The starting design is a 93-residue helical minibinder, modelled against a DUF2969 domain-containing protein from Lacticaseibacillus. The target sequence may represent a single domain of that protein.

Target: MSKEQKVKLTMADEQRGGQTVSVLNMGRQELGYIRTDGDRFVAVVSGSEETDRFKTEDDAVSFLIATFHLHQH

Starting design: NSEAEEAESEEERLLFERAELFEREFDESDDDDEKDLLAILAIAMYMILVIKPKNREARKNLKEIAEKVEEGDGYSEILRRLVESARRKLRNQ

This is the structural model for those sequences.
Amino acid sequence: MSKEQKVKLTMADEQRGGQTVSVLNMGRQELGYIRTDGDRFVAVVSGSEETDRFKTEDDAVSFLIATFHLHQH
Amino acid sequence: NSEAEEAESEEERLLFERAELFEREFDESDDDDEKDLLAILAIAMYMILVIKPKNREARKNLKEIAEKVEEGDGYSEILRRLVESARRKLRNQ
Repeated sequence: MSKEQKVKLTMADEQRGGQTVSVLNMGRQELGYIRTDGDRFVAVVSGSEETDRFKTEDDAVSFLIATFHLHQH
Repeated sequence: NSEAEEAESEEERLLFERAELFEREFDESDDDDEKDLLAILAIAMYMILVIKPKNREARKNLKEIAEKVEEGDGYSEILRRLVESARRKLRNQ
């Protein structure tokens, strides 16, 4: 498919609701975002009510990727 | 709650099956960009199974794909970060 070379996973900070969050995108598709809560990272999956808390940002990234793809089947 | 437990078990099974599919496609691919994305997907799904339900098969498979990625070159920084994170999880009890 001609689209596969254009799909890249990227993460960038944005302002949402007066808080800086890290937004994870696959191409133009937002998978979700991560906000901090004290010493924890809260992952919020796009198009889902699923959220969870993690000790590291990388765990939150894994959650966004896995949960988004599980529910897009 | 039996219905809640069954739904969580089914979700875990689907995550594991998806991760195995992505890892198989990773092994079969000759395209580094394709392999990069497939590894990210597989590792992310195995990681969730290691973090929350402590799935032993997912731990084994996570170790194997992390090693395959480490043997290669040219992978993205996000994949390198996930592999490093996986190695830390696998060393910690």

All structures and outcomes described here are computed predictions, and none is a laboratory measurement.

The binder's second helix lies against a target helix, with binder Ala44, Met45 and Ile48 covering target Ser62, Phe63, Ile65, Ala66 and His69. On one side, the binder's first helix meets target Leu70 and brings binder Glu11 near target Glu50. On the other, the fourth helix forms salt bridges from binder Arg81, Arg88 and Lys89 to an acidic patch made of target Glu57, Asp58 and Asp59. Each trial edits the parent sequence, meaning the best design up to that point, and is compared with it.

## Trial 1: S85A

S85A leaves predicted binding about the same. Binder Ser85, in the fourth helix, rests against target Asp58, and alanine does likewise, so the hydroxyl seems to add little here. A contact between binder Lys52 and target Phe54 also disappears without evident cost. The edit is not kept.

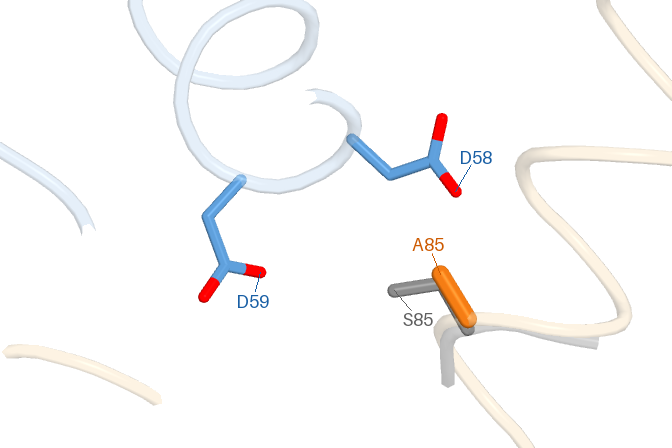
S85A beside target Asp58 and Asp59, with the old side chain in gray, the new one in orange and target residues in blue. Here and below, any dashes link polar atoms that lie close in one sampled model; the discussion ignores those that don't recur across predictions.

## Trial 2: E11R

With E11R, the design is predicted to bind far more tightly. Binder Glu11, in the first helix, holds a negative charge close to target Glu50. Arginine forms a salt bridge with that residue, adds a hydrogen bond to target Thr67 and still touches target Leu70. Turning repulsion into attraction is the likely source of the gain. Elsewhere, binder Arg18 gains a hydrogen bond to the backbone of target Leu70, and binder Asp33 pairs with target Lys6. This design becomes the parent sequence.

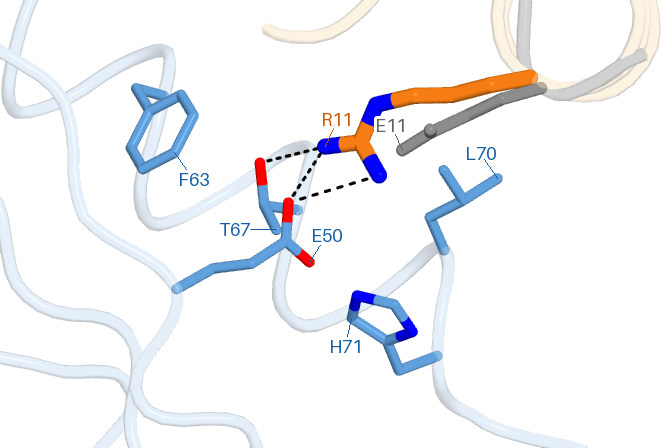
E11R with target Glu50, Thr67 and Leu70.

## Trial 3: R11E and L14R

Together, R11E and L14R are strongly disfavored by the calculation. The restored glutamate loses arginine's contacts with target Glu50, Thr67 and Leu70. Nearby in the first helix, binder Leu14 only grazes target Leu70, and its replacement finds no stable partner. Undoing the previous edit could explain the loss, although the effect of L14R is not isolated. A positive charge at position 14 apparently cannot stand in for one at 11. Neither edit is kept.

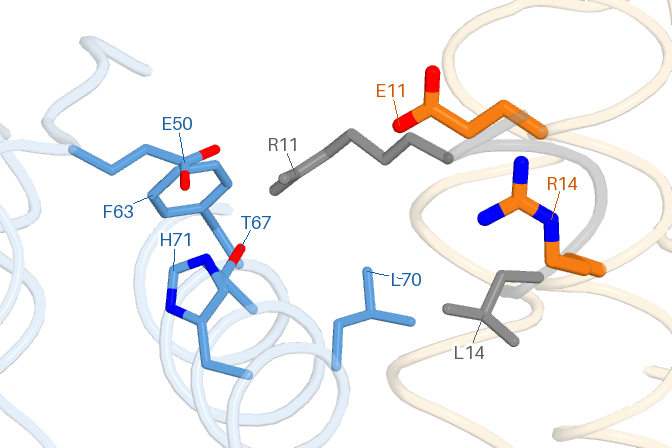
R11E and L14R with target Glu50, Thr67 and Leu70.

## Trial 4: R81S

R81S makes no clear difference to predicted binding. Binder Arg81, in the fourth helix, forms salt bridges with target Glu57 and Asp58, whereas serine offers only a hydrogen bond to Asp58. Some other contacts fade, but binder Met47 now meets target Ser62 and binder Leu82 meets target Asp58, which may offset the missing charge. The parent sequence retains arginine.

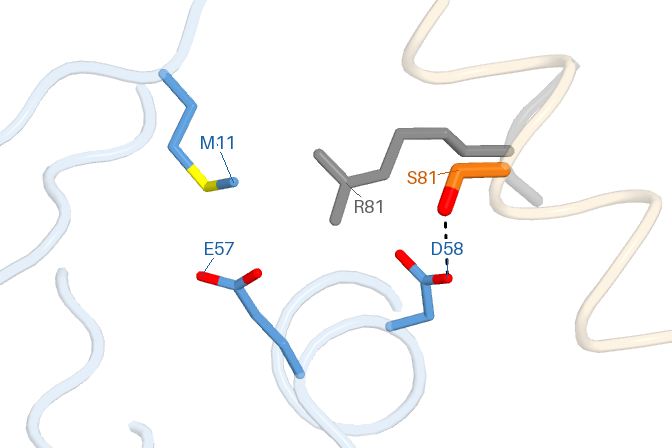
R81S with target Met11, Glu57 and Asp58.

## Trial 5: R11Y

The R11Y variant is expected to be a weaker binder. Tyrosine still lies against target Leu70, but the salt bridge to target Glu50 and the hydrogen bond to target Thr67 are gone, as is binder Arg18's bond to the Leu70 backbone. A large neutral ring seems to preserve the nonpolar contact without replacing the charge pairing. The edit is dropped.

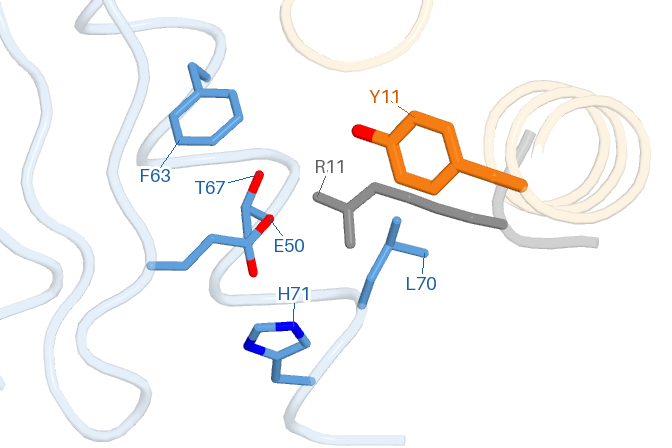
R11Y shown with target Glu50, Thr67 and Leu70.

## Trial 6: A44V

The modelled interface deteriorates sharply with A44V. Binder Ala44 sits in the central second helix, against target Ser62 and Ile65. Valine keeps those neighbors and also reaches target Ala66, yet binder Arg11 loses its hold on target Glu50 and Leu70, and binder Arg18 loses its bond to the Leu70 backbone. A plausible reading is that the branched side chain needs more room than this site offers and shifts the binder, disturbing more valuable contacts farther away. Alanine stays.

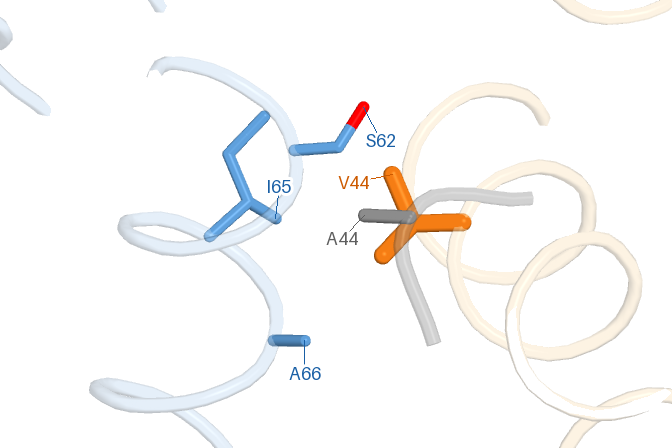
A44V with target Ser62, Ile65 and Ala66.

## Trial 7: R81H

The calculation neither favors nor disfavors R81H. Histidine gives up the salt bridges to target Glu57 and Asp58, but it rests against Asp58 and hydrogen bonds to it. Binder Ile78 also loses touch with target Thr10. As with serine, a polar contact to Asp58 appears sufficient in this parent sequence, which remains unchanged.

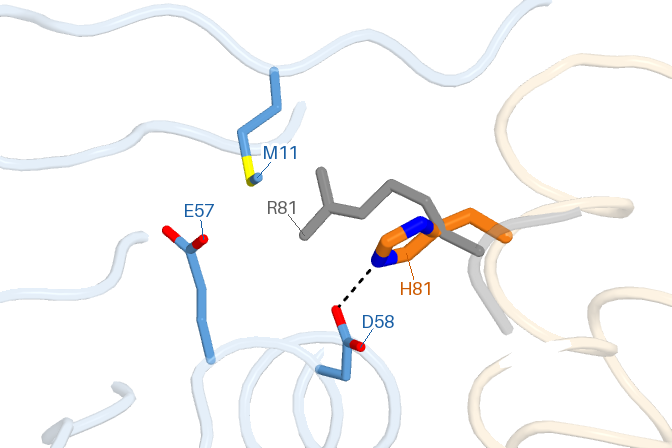
R81H with target Met11, Glu57 and Asp58.

## Trial 8: R11N

R11N is predicted to bind more weakly. Asparagine maintains the contact with target Leu70 but makes neither the salt bridge to target Glu50 nor the hydrogen bond to target Thr67. It is short and uncharged, so the result suggests that polarity alone is not enough at this position. Binder Arg11 is retained.

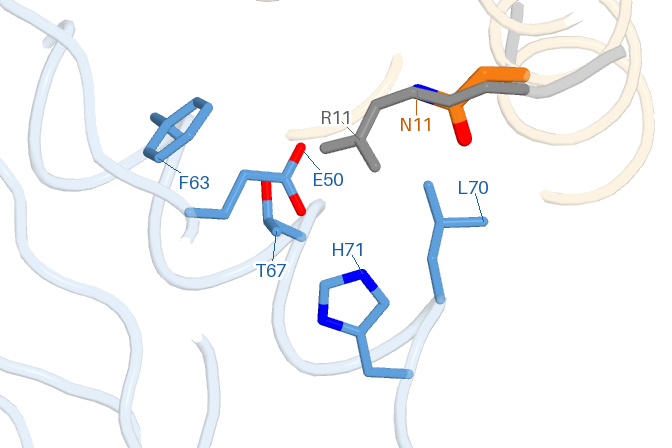
R11N and the target surface around Glu50, Thr67 and Leu70.

## Trial 9: I51L and K60I

When I51L and K60I are made together, the modelled interface improves. At the end of the second helix, binder Ile51 touches target Asp59, while leucine instead meets target Phe54, a more natural partner for a hydrocarbon side chain. Binder Ser85 also gains a hydrogen bond to target Asp58. Binder position 60, in the third helix, has no lasting target contact as either lysine or isoleucine. The leucine offers the more visible explanation, but an indirect contribution from K60I cannot be excluded. Both edits enter the parent sequence.

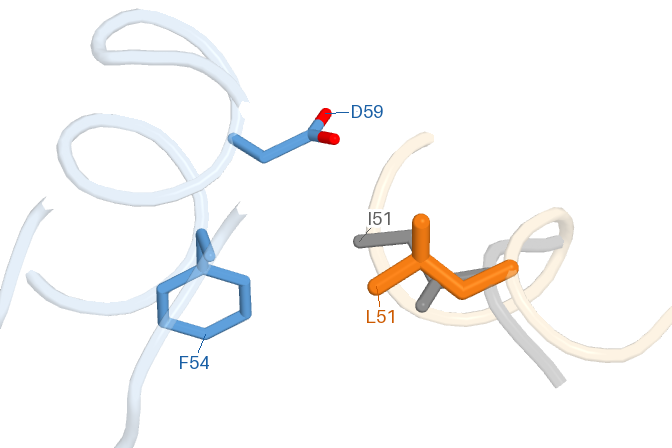
I51L with target Phe54 and Asp59.

## Trial 10: D33E

Predicted binding holds steady with D33E. Binder Asp33, in the second helix, lies against target Lys6, and the longer glutamate only brushes it. The charge is conserved, and the closeness of this contact with a target loop seems to matter little. The edit is not carried forward.

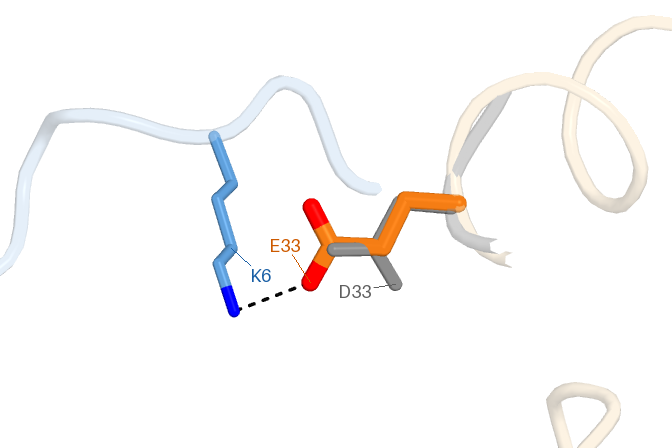
D33E with target Lys6.

## Trial 11: D33V and L51V

The design carrying D33V and L51V is expected to be a much weaker binder. Valine at binder position 33 still touches target Lys6, though without a complementary charge. At position 51, the shorter valine loses target Phe54 and finds no other steady contact. Binder Leu14 also parts from target Leu70, and binder Ser85 loses its hydrogen bond to target Asp58. Lost reach, lost charge and valine's modest helix propensity could all contribute, and the trial does not separate them. Both edits are discarded.

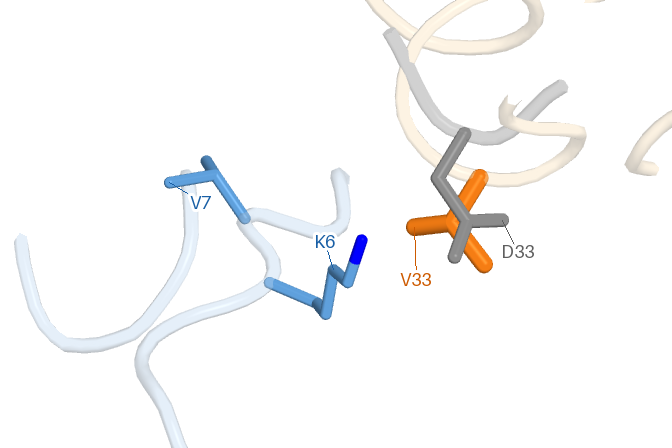
D33V with target Lys6 and Val7.

## Trial 12: R18K

R18K is predicted to bind about as tightly as the parent sequence. In this background, binder Arg18 in the first helix makes only glancing contact with target His69 and His73. Lysine settles against target Leu70 instead, while the hydrogen bond from binder Ser85 to target Asp58 is lost. Either long, positive side chain seems acceptable here, and arginine stays.

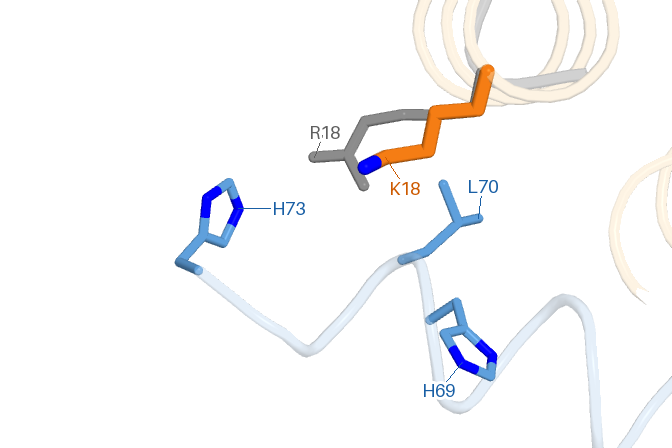
R18K with target His69, Leu70 and His73.

## Trial 13: R11F

The calculation disfavors R11F. Phenylalanine keeps the contact with target Leu70 but has no group that can pair with target Glu50 or replace the hydrogen bond to target Thr67. The pattern matches tyrosine and asparagine, supporting the inference that covering Leu70 is only part of this position's role. The edit is not kept.

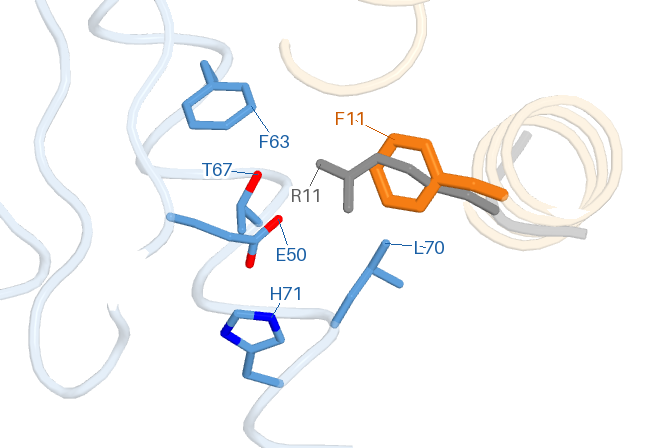
R11F alongside target Glu50, Thr67 and Leu70.

## Trial 14: L14I and L41F

Combining L14I with L41F leaves the modelled interface about as favorable as before. Isoleucine at binder position 14 touches target Leu70 just as leucine does. In the second helix, binder Leu41 rests on target His69, whereas phenylalanine meets target Met26 and Ile65. This may be an even exchange of contacts, although opposing effects of the two edits are also possible. Neither is carried forward.

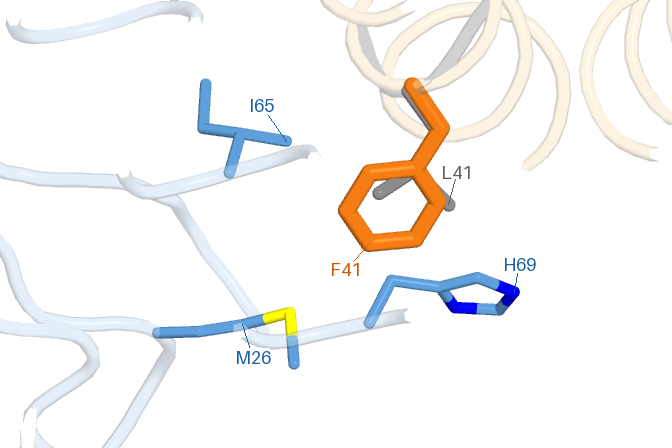
L41F with target Met26, Ile65 and His69.

## Trial 15: L15N and I48G

With L15N and I48G, the design is predicted to bind far more weakly. Asparagine at binder position 15 still touches target Leu70, though it is a more polar partner than leucine. Glycine at position 48 removes the side chain that covers target Ser62 and Phe63. Contacts from binder Leu14 and Ile40 and the hydrogen bond from binder Ser85 are lost too. A central gap and a more flexible helix are likely causes, but L15N may share responsibility. The parent sequence is unchanged.

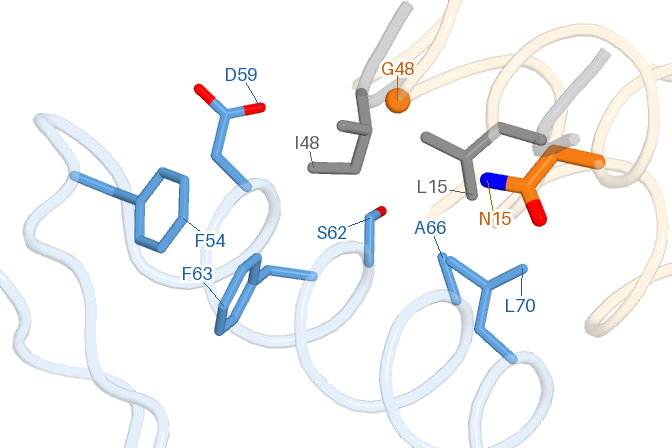
I48G and L15N with target Ser62, Phe63 and Leu70.

## Trial 16: S85H

S85H has little effect on expected binding. Binder Ser85 hydrogen bonds to target Asp58, while histidine spreads across target Thr56, Asp58 and Asp59 and bonds to Asp59. Binder Met47 gains contact with target Ser62, and binder Arg81 lies less snugly against Asp58. Taken with the alanine result, this suggests a tolerant position where broader contact brings no clear benefit. Serine remains.

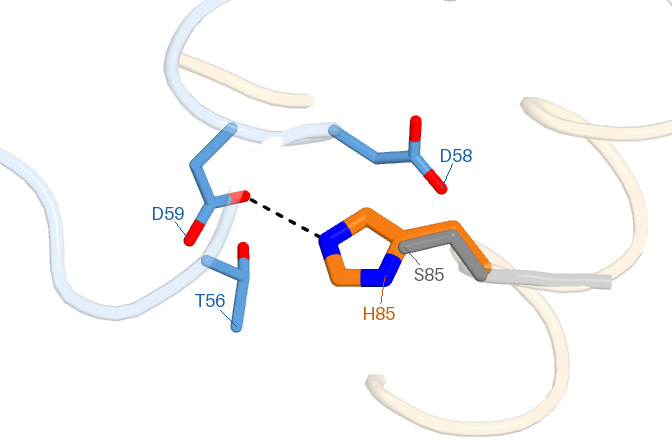
S85H with target Thr56, Asp58 and Asp59.

## Trial 17: R11K

The R11K variant comes out level with the parent sequence in the calculation. Lysine preserves the salt bridge to target Glu50 and the contact with target Leu70, but lacks the hydrogen bond to target Thr67. Since the neutral replacements all fare worse, positive charge appears to be the important feature and the Thr67 bond looks dispensable. The parent sequence keeps arginine.

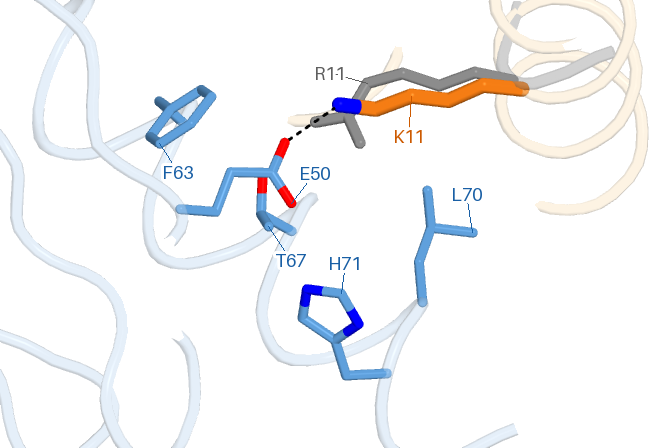
R11K with target Glu50, Thr67 and Leu70.

## Trial 18: R81H

R81H, now made in a parent sequence containing I51L and K60I, is predicted to bind more weakly. The salt bridges to target Glu57 and Asp58 disappear again, but this time histidine only skims Asp58 and forms no hydrogen bond. Binder Leu37 gains a contact with target Val7. The tolerated replacements in trials 4 and 7 both bond to Asp58, so losing arginine may be costly when no polar contact takes its place. The contacts do not reveal why histidine sits differently here. The edit is dropped.

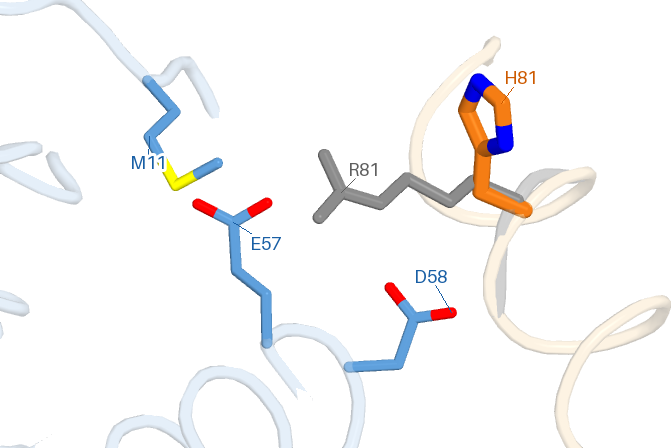
R81H shown beside target Met11, Glu57 and Asp58.

## Trial 19: L41S

The L41S design is expected to be a stronger binder. Binder Leu41 simply rests against target His69, while serine stays in contact and adds a hydrogen bond. Histidine's ring nitrogens can pair with a hydroxyl, an interaction that neither leucine nor the phenylalanine of trial 14 provides, and this probably accounts for the gain. The edit is kept.

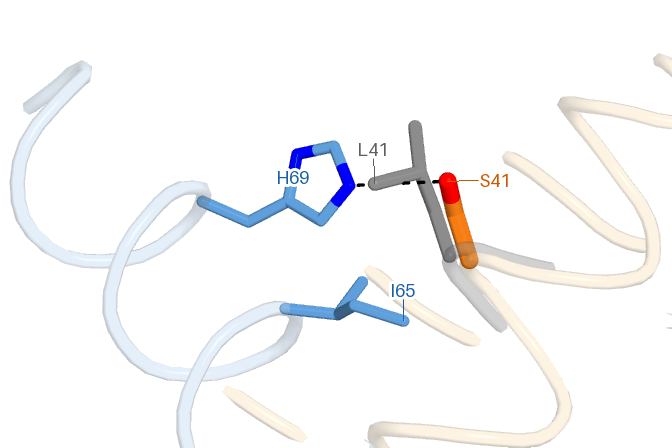
L41S with target Ile65 and His69.

## The resulting design

The best design overall carries E11R, L41S, I51L and K60I. It is predicted to bind far more tightly than the starting design, and its interface is modelled with confidence.

Final sequence: NSEAEEAESERERLLFERAELFEREFDESDDDDEKDLLAISAIAMYMILVLKPKNREARINLKEIAEKVEEGDGYSEILRRLVESARRKLRNQ

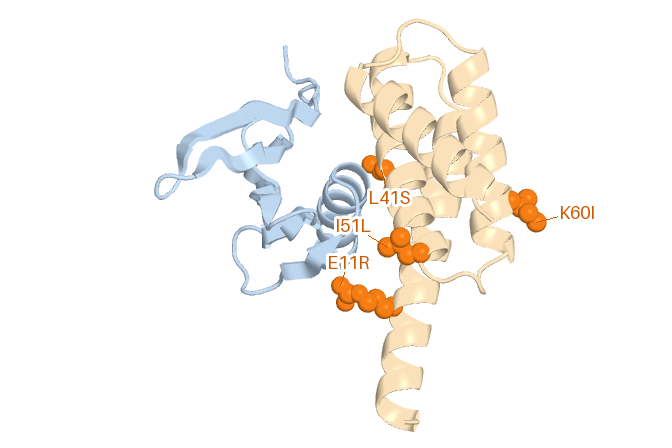
The whole final complex, with the target in pale blue, the binder in pale orange and side chains that differ from the start as orange spheres.

## What this target wants from a binder

The predictions favor a closely fitted, mostly nonpolar center with positive charges on either side. The clearest preference is at binder position 11, where arginine or lysine pairs with target Glu50 while lying against target Leu70. On the opposite side, binder Arg81 and Lys89 complement the target's acidic patch from Glu57 to Asp59. Arginine is the safest choice at 81, since tolerance of a replacement depends on the surrounding sequence. Binder position 85 is more permissive, and position 18 accepts lysine as well as arginine.

Along the binder's second helix, the calculation favors a small alanine at 44 and a hydrogen-bonding serine at 41, facing target His69. It also appears to favor substantial hydrophobic side chains at 48 and 51, with isoleucine against target Phe63 and leucine reaching target Phe54, though that evidence comes from paired edits. The changes to avoid are an acidic or neutral residue at 11, added bulk at 44 and, probably, shorter side chains at 48 and 51.